Nanobody substitutions against photosystem reaction center subunit H

The nanobody covers a surface of helices and loops on its target, photosystem reaction center subunit H from Sphingomonadaceae, where tyrosines and aliphatic side chains lie among serines and charged residues. All structures here are predicted, and each binding outcome is computed from the modelled interface rather than measured.

Target sequence: MSDTAAQTPTQLLVQSNISGTMKVESRDGDNVGSVHAFMVHKGTGRVTHAVLSLGGFLGMGKSFYPLPFSLLQFDAVRDLYVVTIDKRVLEGGPSWANNAPVFDQAYADRVASYYGSSSEDLVVG

Starting nanobody: QVQLVESGGGLVQAGDSLRLACAASGITGNNYWMGWFRQAPGKEREYIARIEVADGGPYYADSVKGRYTISRDNAKNTAYLQMNSLKPEDTANYYCAALVKRRRGGRPTVSDYWGQGTQVTVSS

Predicted structure:
């Protein structure tokens, strides 16, 4: 088929599966949640975003928050990540509860715009 | 040292308008946004709107689209939130925030800053 005006752009990001628990703390040391997945650029192999899982009770009611990977710091001694911005800024950003968005360039740009990131911080495209 | 100071809150009637101001000091350059969040009693803090200082582009949460306008006076480093057609559910403590992006050794870093808040109460 050949309607090039209707053809969607190539998806550049793929979500990785995560085995095991990867804890996330706030910069104040409070539990925030965990890394649900990483978004990996298919062309470069670089992690561009972490998808954090926050909230919920007994595995119910969780929401998912994509975050530019540069806003996480890995603590190798404690084997956890620290989000470097206030949790409330994170909680105001793009998120979903049930239906994950298509993680295309427009969505990646929305995430980048919210966090004050530039295209240089997000290797998309 | 970055400081954000909110003003303009108060008690108003449903249907009224109110203009909040956030004066910023201690931020250099233009690679940051200023924005507004609110927190009603017993609720989580909710994002409202932001303005990108470099681009001037306002962005709004769906909950306030069409009723609120964010703007900025660049000379005064002050962001404004014009709130129209206020409803009792707009009652909250309104916080100014800034998210400042910097590069250190070629690596991006991001810092957030918060004001103390200004109370808005909308009576029915």
């Amino acid at each position: 088929m050949s309607d090039t005006a209707a053809q969607t752009p190539t998806q550049l990001l793929v979500q990785s599966n995560i085995s095991g628990t990867m804890k996330v703390e706030s910069r104040d040391g409070d539990n925030v949640g965990s890394v649900h997945a990483f978004m990996v650029h298919k062309g470069t192999g670089r992690v561009t975003h972490a998808v954090l899982s926050l909230g919920g009770f007994l595995g119910m009611g969780k929401s998912f928050y994509p975050l530019p990977f540069s806003l996480l710091q890995f603590d190798a001694v404690r084997d956890l990540y620290v989000v470097t911005i206030d949790k409330r800024v994170l909680e105001g950003g793009p998120s979903w509860a049930n239906n994950a968005p298509v993680f295309d360039q427009a969505y990646a740009d929305r995430v980048a715009s919210y966090y004050g990131s530039s295209s240089e911080d997000l290797v998309v495209g | 040292q970055v400081q954000l100071v909110e003003s303009g809150g108060g008690l108003v009637q449903a249907g009224d308008s109110l203009r909040l101001a956030c004066a910023a000091s201690g931020i250099t350059g233009n690679n940051y946004w200023m924005g507004w969040f609110r927190q009603a009693p017993g609720k989580e803090r909710e994002y409202i709107a932001r303005i990108e200082v470099a681009d001037g582009g306002p962005y709004y949460a769906d909950s306030v689209k069409g009723r609120y306008t964010i703007s900025r006076d660049n000379a005064k480093n002050t962001a404004y939130l014009q709130m129209n057609s206020l409803k009792p559910e707009d009652t909250a403590n309104y916080y100014c925030a800034a998210l400042v992006k910097r590069r250190r050794g070629g690596r991006p870093t991001v810092s957030d800053y918060w004001g103390q808040g200004t109370q808005v109460t909308v009576s029915s």

Residues are numbered sequentially along each chain, not by an antibody scheme. Each variant is made from the best design so far, called the reference, and compared with it.

What does R102G do in the binder's CDR3?

Result: Predicted binding is much stronger, and this variant becomes the reference. Neither residue keeps a contact with the target, so the effect seems indirect, perhaps through glycine's backbone freedom. Neighboring binder K101 trades its hydrogen bond to target S118 for one to the backbone of S113 and settles against target Y115. Binder R103 gains packing against target E120, while binder Y47 leaves target Y114.

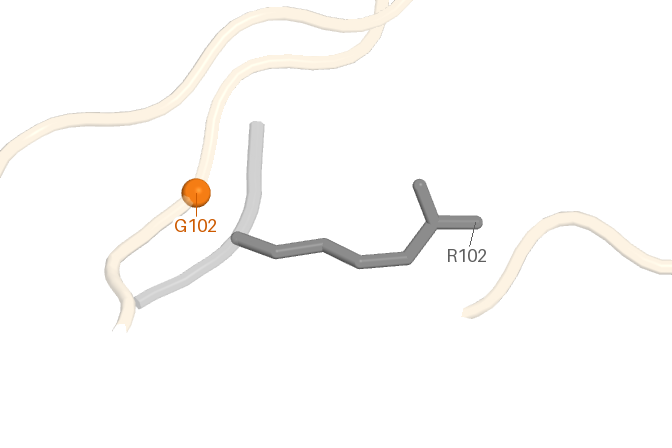
R102G, with the old side chain gray and the new residue orange; target residues, blue in close-ups, are too distant to appear here. The close-ups each come from a single predicted structure, whose polar contacts are dashed; a bond that most other predictions lack is treated as absent in the text.

How does K101R/R107K/P108L/T109Q fare in the same loop?

Result: Predicted binding is about the same, so the reference stays. Binder R101 adds a hydrogen bond to the backbone of target Y114, and L108 rests against target P68 and S117 where proline only grazed the surface. Positions 107 and 109 make no lasting contact. Binder E52 and R103 lose contacts with target S113 and E120, respectively, which may offset the additions.

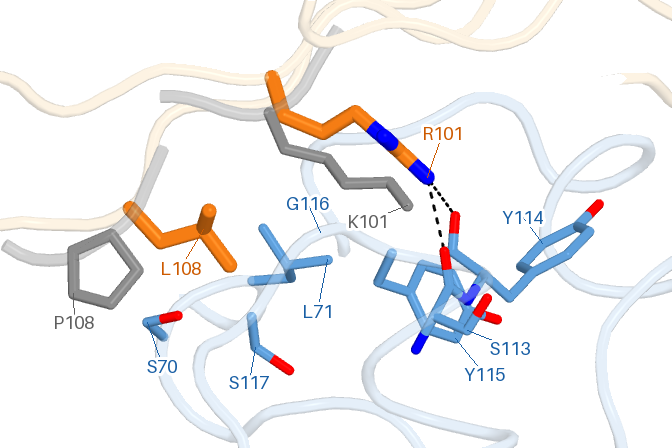
K101R and P108L with target S70, L71 and S113 through S117.

What follows from R50L/Y59R/L99A/D112Y, across CDR2 and CDR3?

Result: There is a large predicted loss, with no reliable bound arrangement. In the reference, binder R50 hydrogen-bonds to target S113, L99 lies against target V89 and Y115, and D112 forms a salt bridge with target R27; binder Y59 is peripheral. Both polar and nonpolar contacts are at stake, and no single substitution can be blamed.

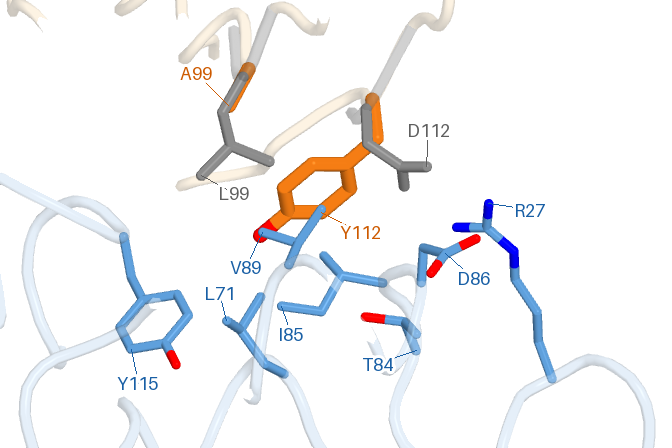
D112Y and L99A overlaid on the reference pose, with target R27, D86, V89 and Y115.

What does P108L do by itself?

Result: Predicted binding is much weaker. The binder's proline only brushes target S70 and S117, yet with leucine the complex cannot be modelled with confidence. Proline may help shape CDR3, and because the earlier combination tolerates leucine, its companions there may compensate.

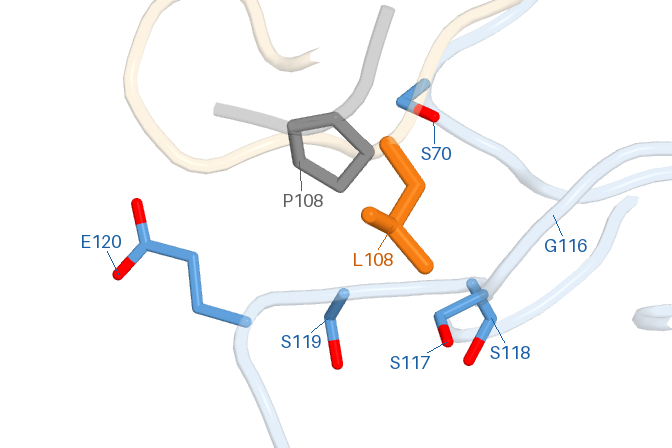
P108L overlaid on the reference pose, with target S70 and G116 through E120.

How does CDR3 respond to L99R/G106Q/P108L/D112L?

Result: The set is computed to be highly unfavorable, and the binder's placement is uncertain. It puts a charge where L99 meets target V89 and Y115 and removes the acid paired with target R27. It also replaces a glycine and a proline that may shape the loop. Any of these could contribute.

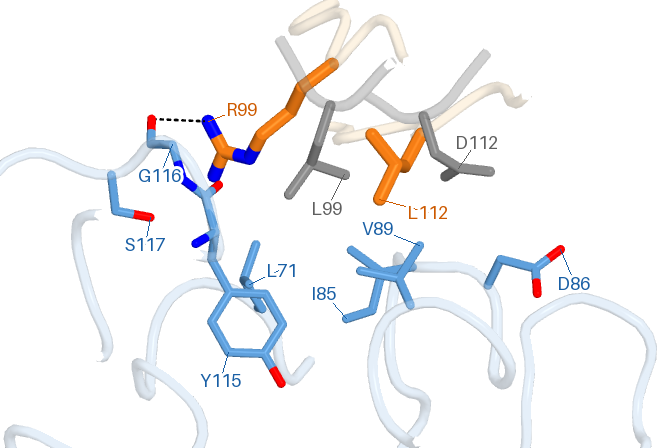
L99R and D112L with target I85, D86, V89 and Y115.

What happens with L99A alone?

Result: It brings a large predicted loss and leaves no dependable pose. Alanine is probably too short to fill the space that leucine occupies against target V89 and Y115.

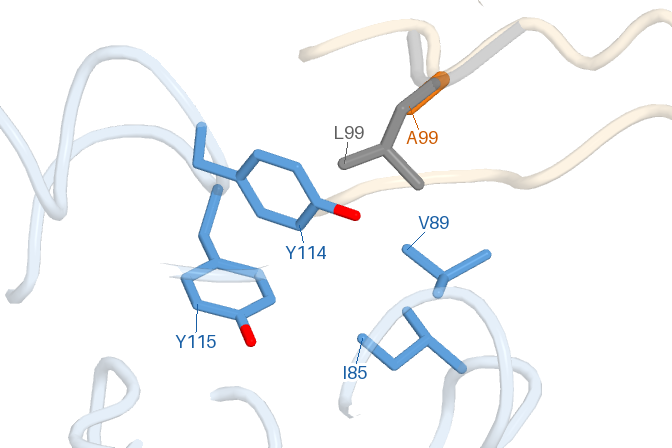
L99A overlaid on the reference pose, with target I85, V89, Y114 and Y115.

What about Y59W/K101I/R103N/P108M, in CDR2 and CDR3?

Result: Predicted binding is far weaker, and the new contacts cannot be assigned. Isoleucine cannot reproduce lysine's side-chain hydrogen bond to the backbone of target S113, and asparagine lacks arginine's reach and charge beside target E120. These plausible costs cannot be separated from the changes at binder positions 59 and 108.

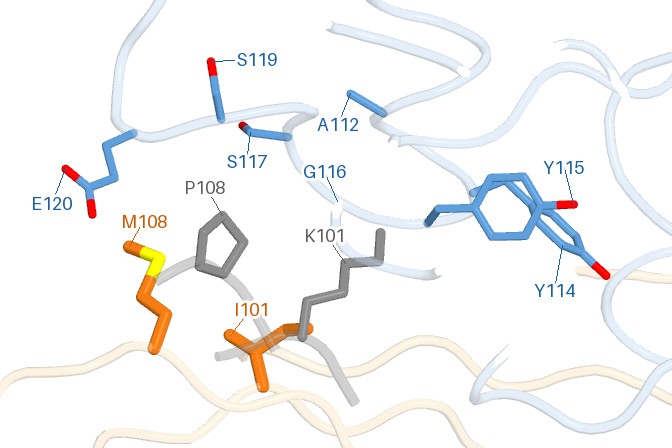
K101I and P108M overlaid on the reference pose, with target Y114 through S117 and E120.

How does Y59N in CDR2 compare?

Result: It is computed to be strongly unfavorable. The tyrosine only skims target S113, asparagine holds no contact, and binder R103 comes away from target E120. These small changes do not explain so large an effect.

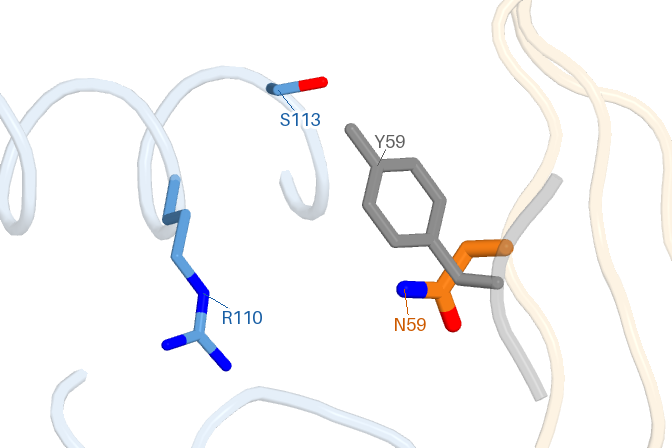
Y59N with target R110 and S113.

What does W33Y do in CDR1?

Result: The predicted loss is large, with no trustworthy pose. Binder W33 lies against target V89 and Y114 and hydrogen-bonds to the latter's backbone. Tyrosine is also aromatic, but its smaller ring and differently placed donor probably cannot do both jobs.

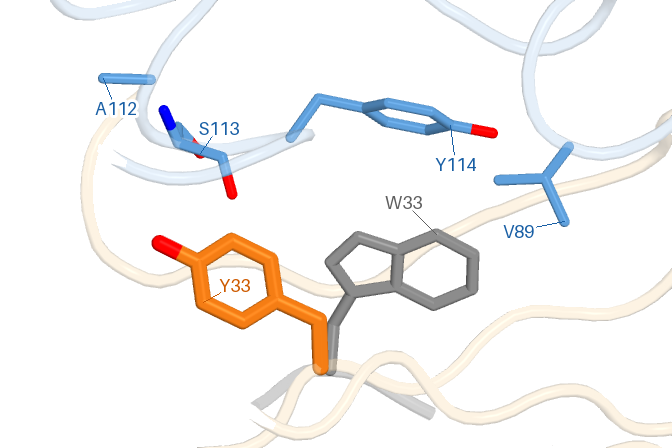
W33Y overlaid on the reference pose, with target V89, A112, S113 and Y114.

And K101Y in CDR3?

Result: Predicted binding is much weaker. Lysine's contacts with target S113, Y115 and G116 vanish as the binder shifts, and tyrosine meets target G92 instead. Binder R103 also loses target E120. A flexible, positive donor seems better suited to the target's backbone oxygens than a rigid ring.

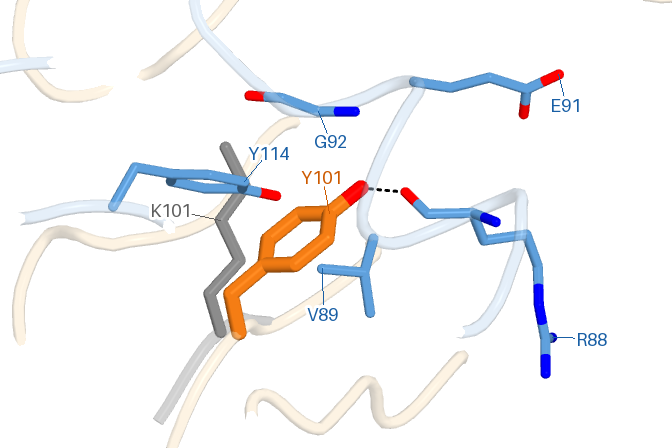
K101Y with the old binder overlaid on the new pose, near target V89, E91, G92 and Y114.

What comes of L99F/K101L/R107K/V110L in CDR3?

Result: A large predicted loss follows, and the binding mode is unresolved. K101L removes a hydrogen-bond donor, L99F adds bulk against target V89 and Y115, and V110L may crowd target L71 and I85. Binder R107 has no stable contact to lose. The individual effects remain unknown.

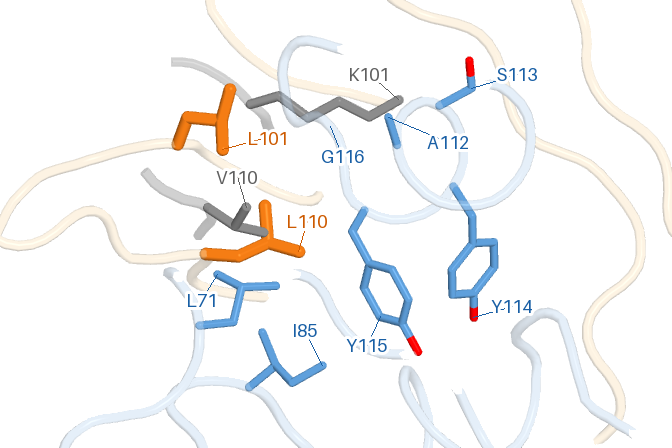
K101L and V110L with target L71, I85 and S113 through G116.

How does L99I fare?

Result: It is computed to be very unfavorable, and no convincing pose emerges. Isoleucine matches leucine in size and nonpolar character but branches closer to the backbone, suggesting that the fit against target V89 and Y115 depends on shape.

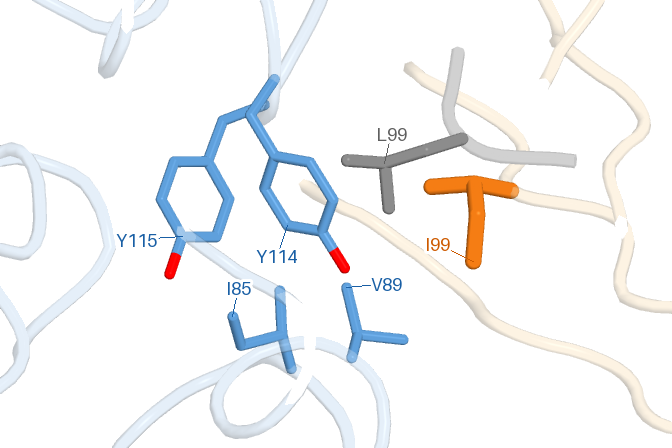
L99I with target I85, V89, Y114 and Y115.

What follows from N30S/K101R/R107K/P108L, across CDR1 and CDR3?

Result: Predicted binding is stronger, and all four substitutions join R102G in the new reference. Binder R101 hydrogen-bonds to the backbones of target S113 and Y114, as arginine's forked tip allows, and L108 covers target P68, G116 and S117. Binder K107 just reaches target E120. Binder Y59 takes over from E52 in bonding to target S113, and binder R103 moves from target E120 to S118.

The similar, neutral variant above differs only in carrying T109Q and lacking N30S. Neither position holds a target contact, so direct contacts do not explain the difference, and no substitution earns the credit alone.

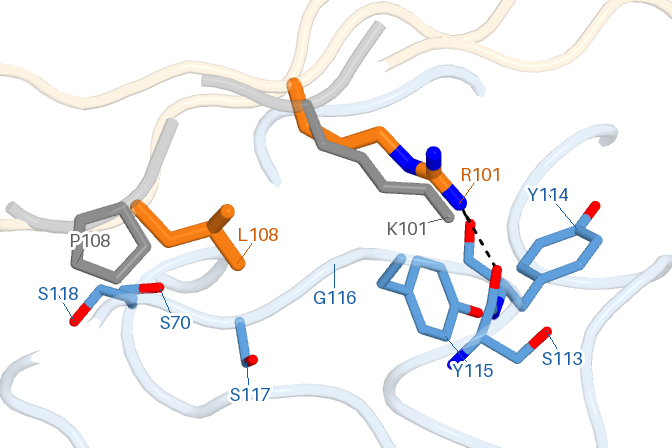
K101R and P108L with target S70 and S113 through S118.

What does L108F do in this CDR3?

Result: Predicted binding is essentially unchanged, and leucine stays. Phenylalanine keeps target G116 and S117 and exchanges P68 for S118, which binder R103 no longer leans on. This site appears to accept either nonpolar side chain.

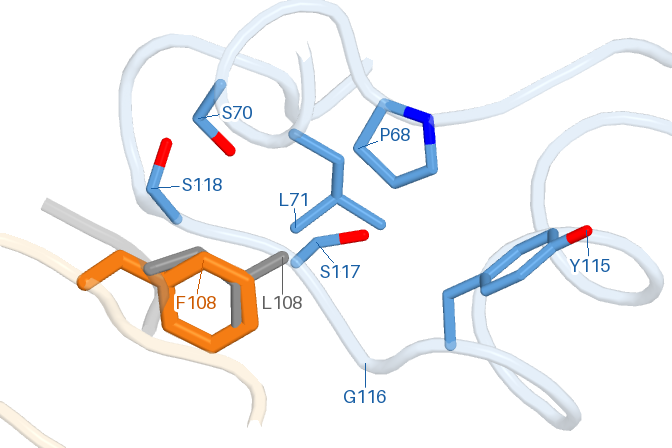
L108F with target P68, G116, S117 and S118.

How does W33M/L99F/K107R/V110N compare, in CDR1 and CDR3?

Result: Predicted binding is far weaker, without a reliable model of the complex. Methionine cannot donate tryptophan's hydrogen bond to target Y114, phenylalanine may crowd target V89 and Y115, and asparagine is a polar partner for target L71 and I85. K107R alters only a glancing contact. Their shares of the loss cannot be separated.

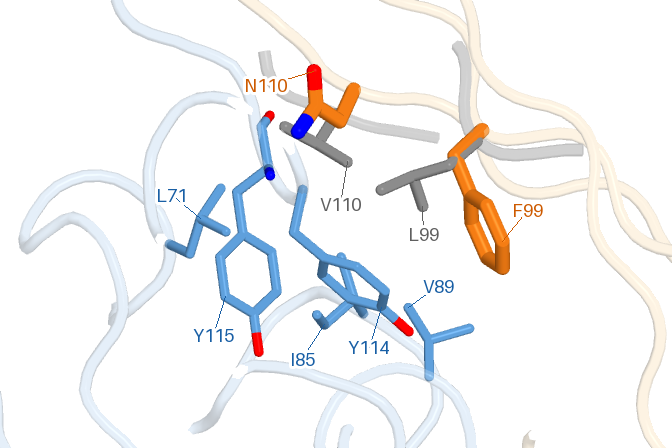
V110N and L99F overlaid on the reference pose, with target L71, I85, V89 and Y115.

What happens with D112L alone in CDR3?

Result: The predicted loss is large. Leucine still touches target D86 and V89 and removes a like-charge pairing with D86, but gives up the salt bridge to target R27 and the hydrogen bond to the D86 backbone. The binder shifts, gaining contacts with target E91 and G92, while its W33 loses the bond to target Y114 and its F37 leaves target V89. Aspartate's polar contacts probably hold the binder in register.

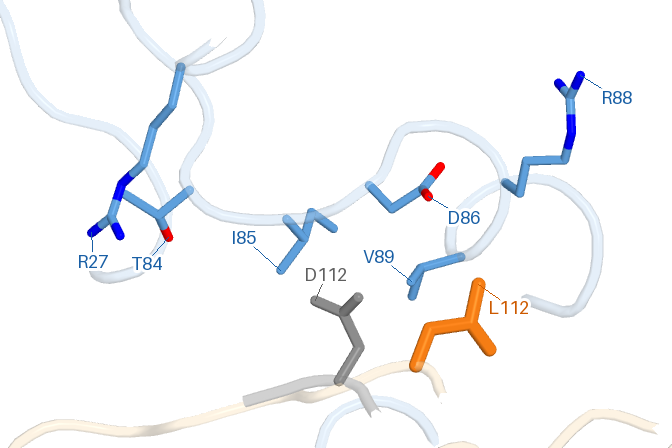
D112L with target R27, D86, R88 and V89.

The best design overall carries N30S/K101R/R102G/R107K/P108L, a large predicted gain over the start, and its interface is confidently modelled.

Final nanobody: QVQLVESGGGLVQAGDSLRLACAASGITGSNYWMGWFRQAPGKEREYIARIEVADGGPYYADSVKGRYTISRDNAKNTAYLQMNSLKPEDTANYYCAALVRGRRGGKLTVSDYWGQGTQVTVSS

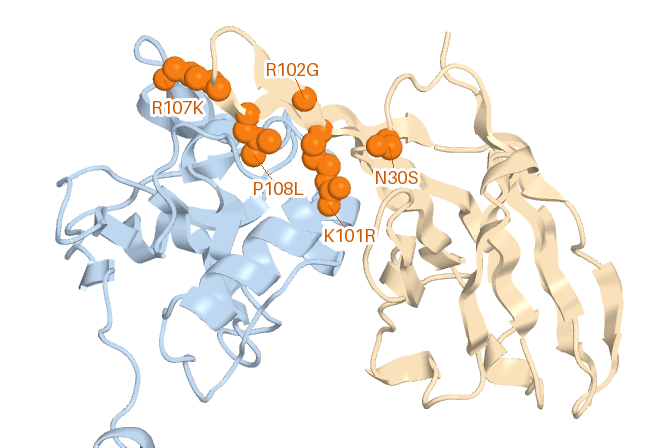
The final complex, with the target pale blue, the binder pale orange and side chains that differ from the start as orange spheres.

The predictions favor a closely fitted nonpolar center: binder W33 against target Y114, with a bond to its backbone, and binder L99 against target V89 and Y115. Binder V110 meets target L71 and I85, though it is never changed alone. Around this center they favor a long, positive donor at binder position 101 for the target backbone at S113 and Y114, aspartate at 112 facing target R27, glycine at 102 and tyrosine at 59. Leucine or phenylalanine suits binder position 108 in designs that also carry K101R/R107K.

They disfavor shrinking or rebranching the binder's L99, putting tyrosine at 33 or 101, exchanging its Y59 for asparagine, making position 112 nonpolar, and introducing P108L by itself.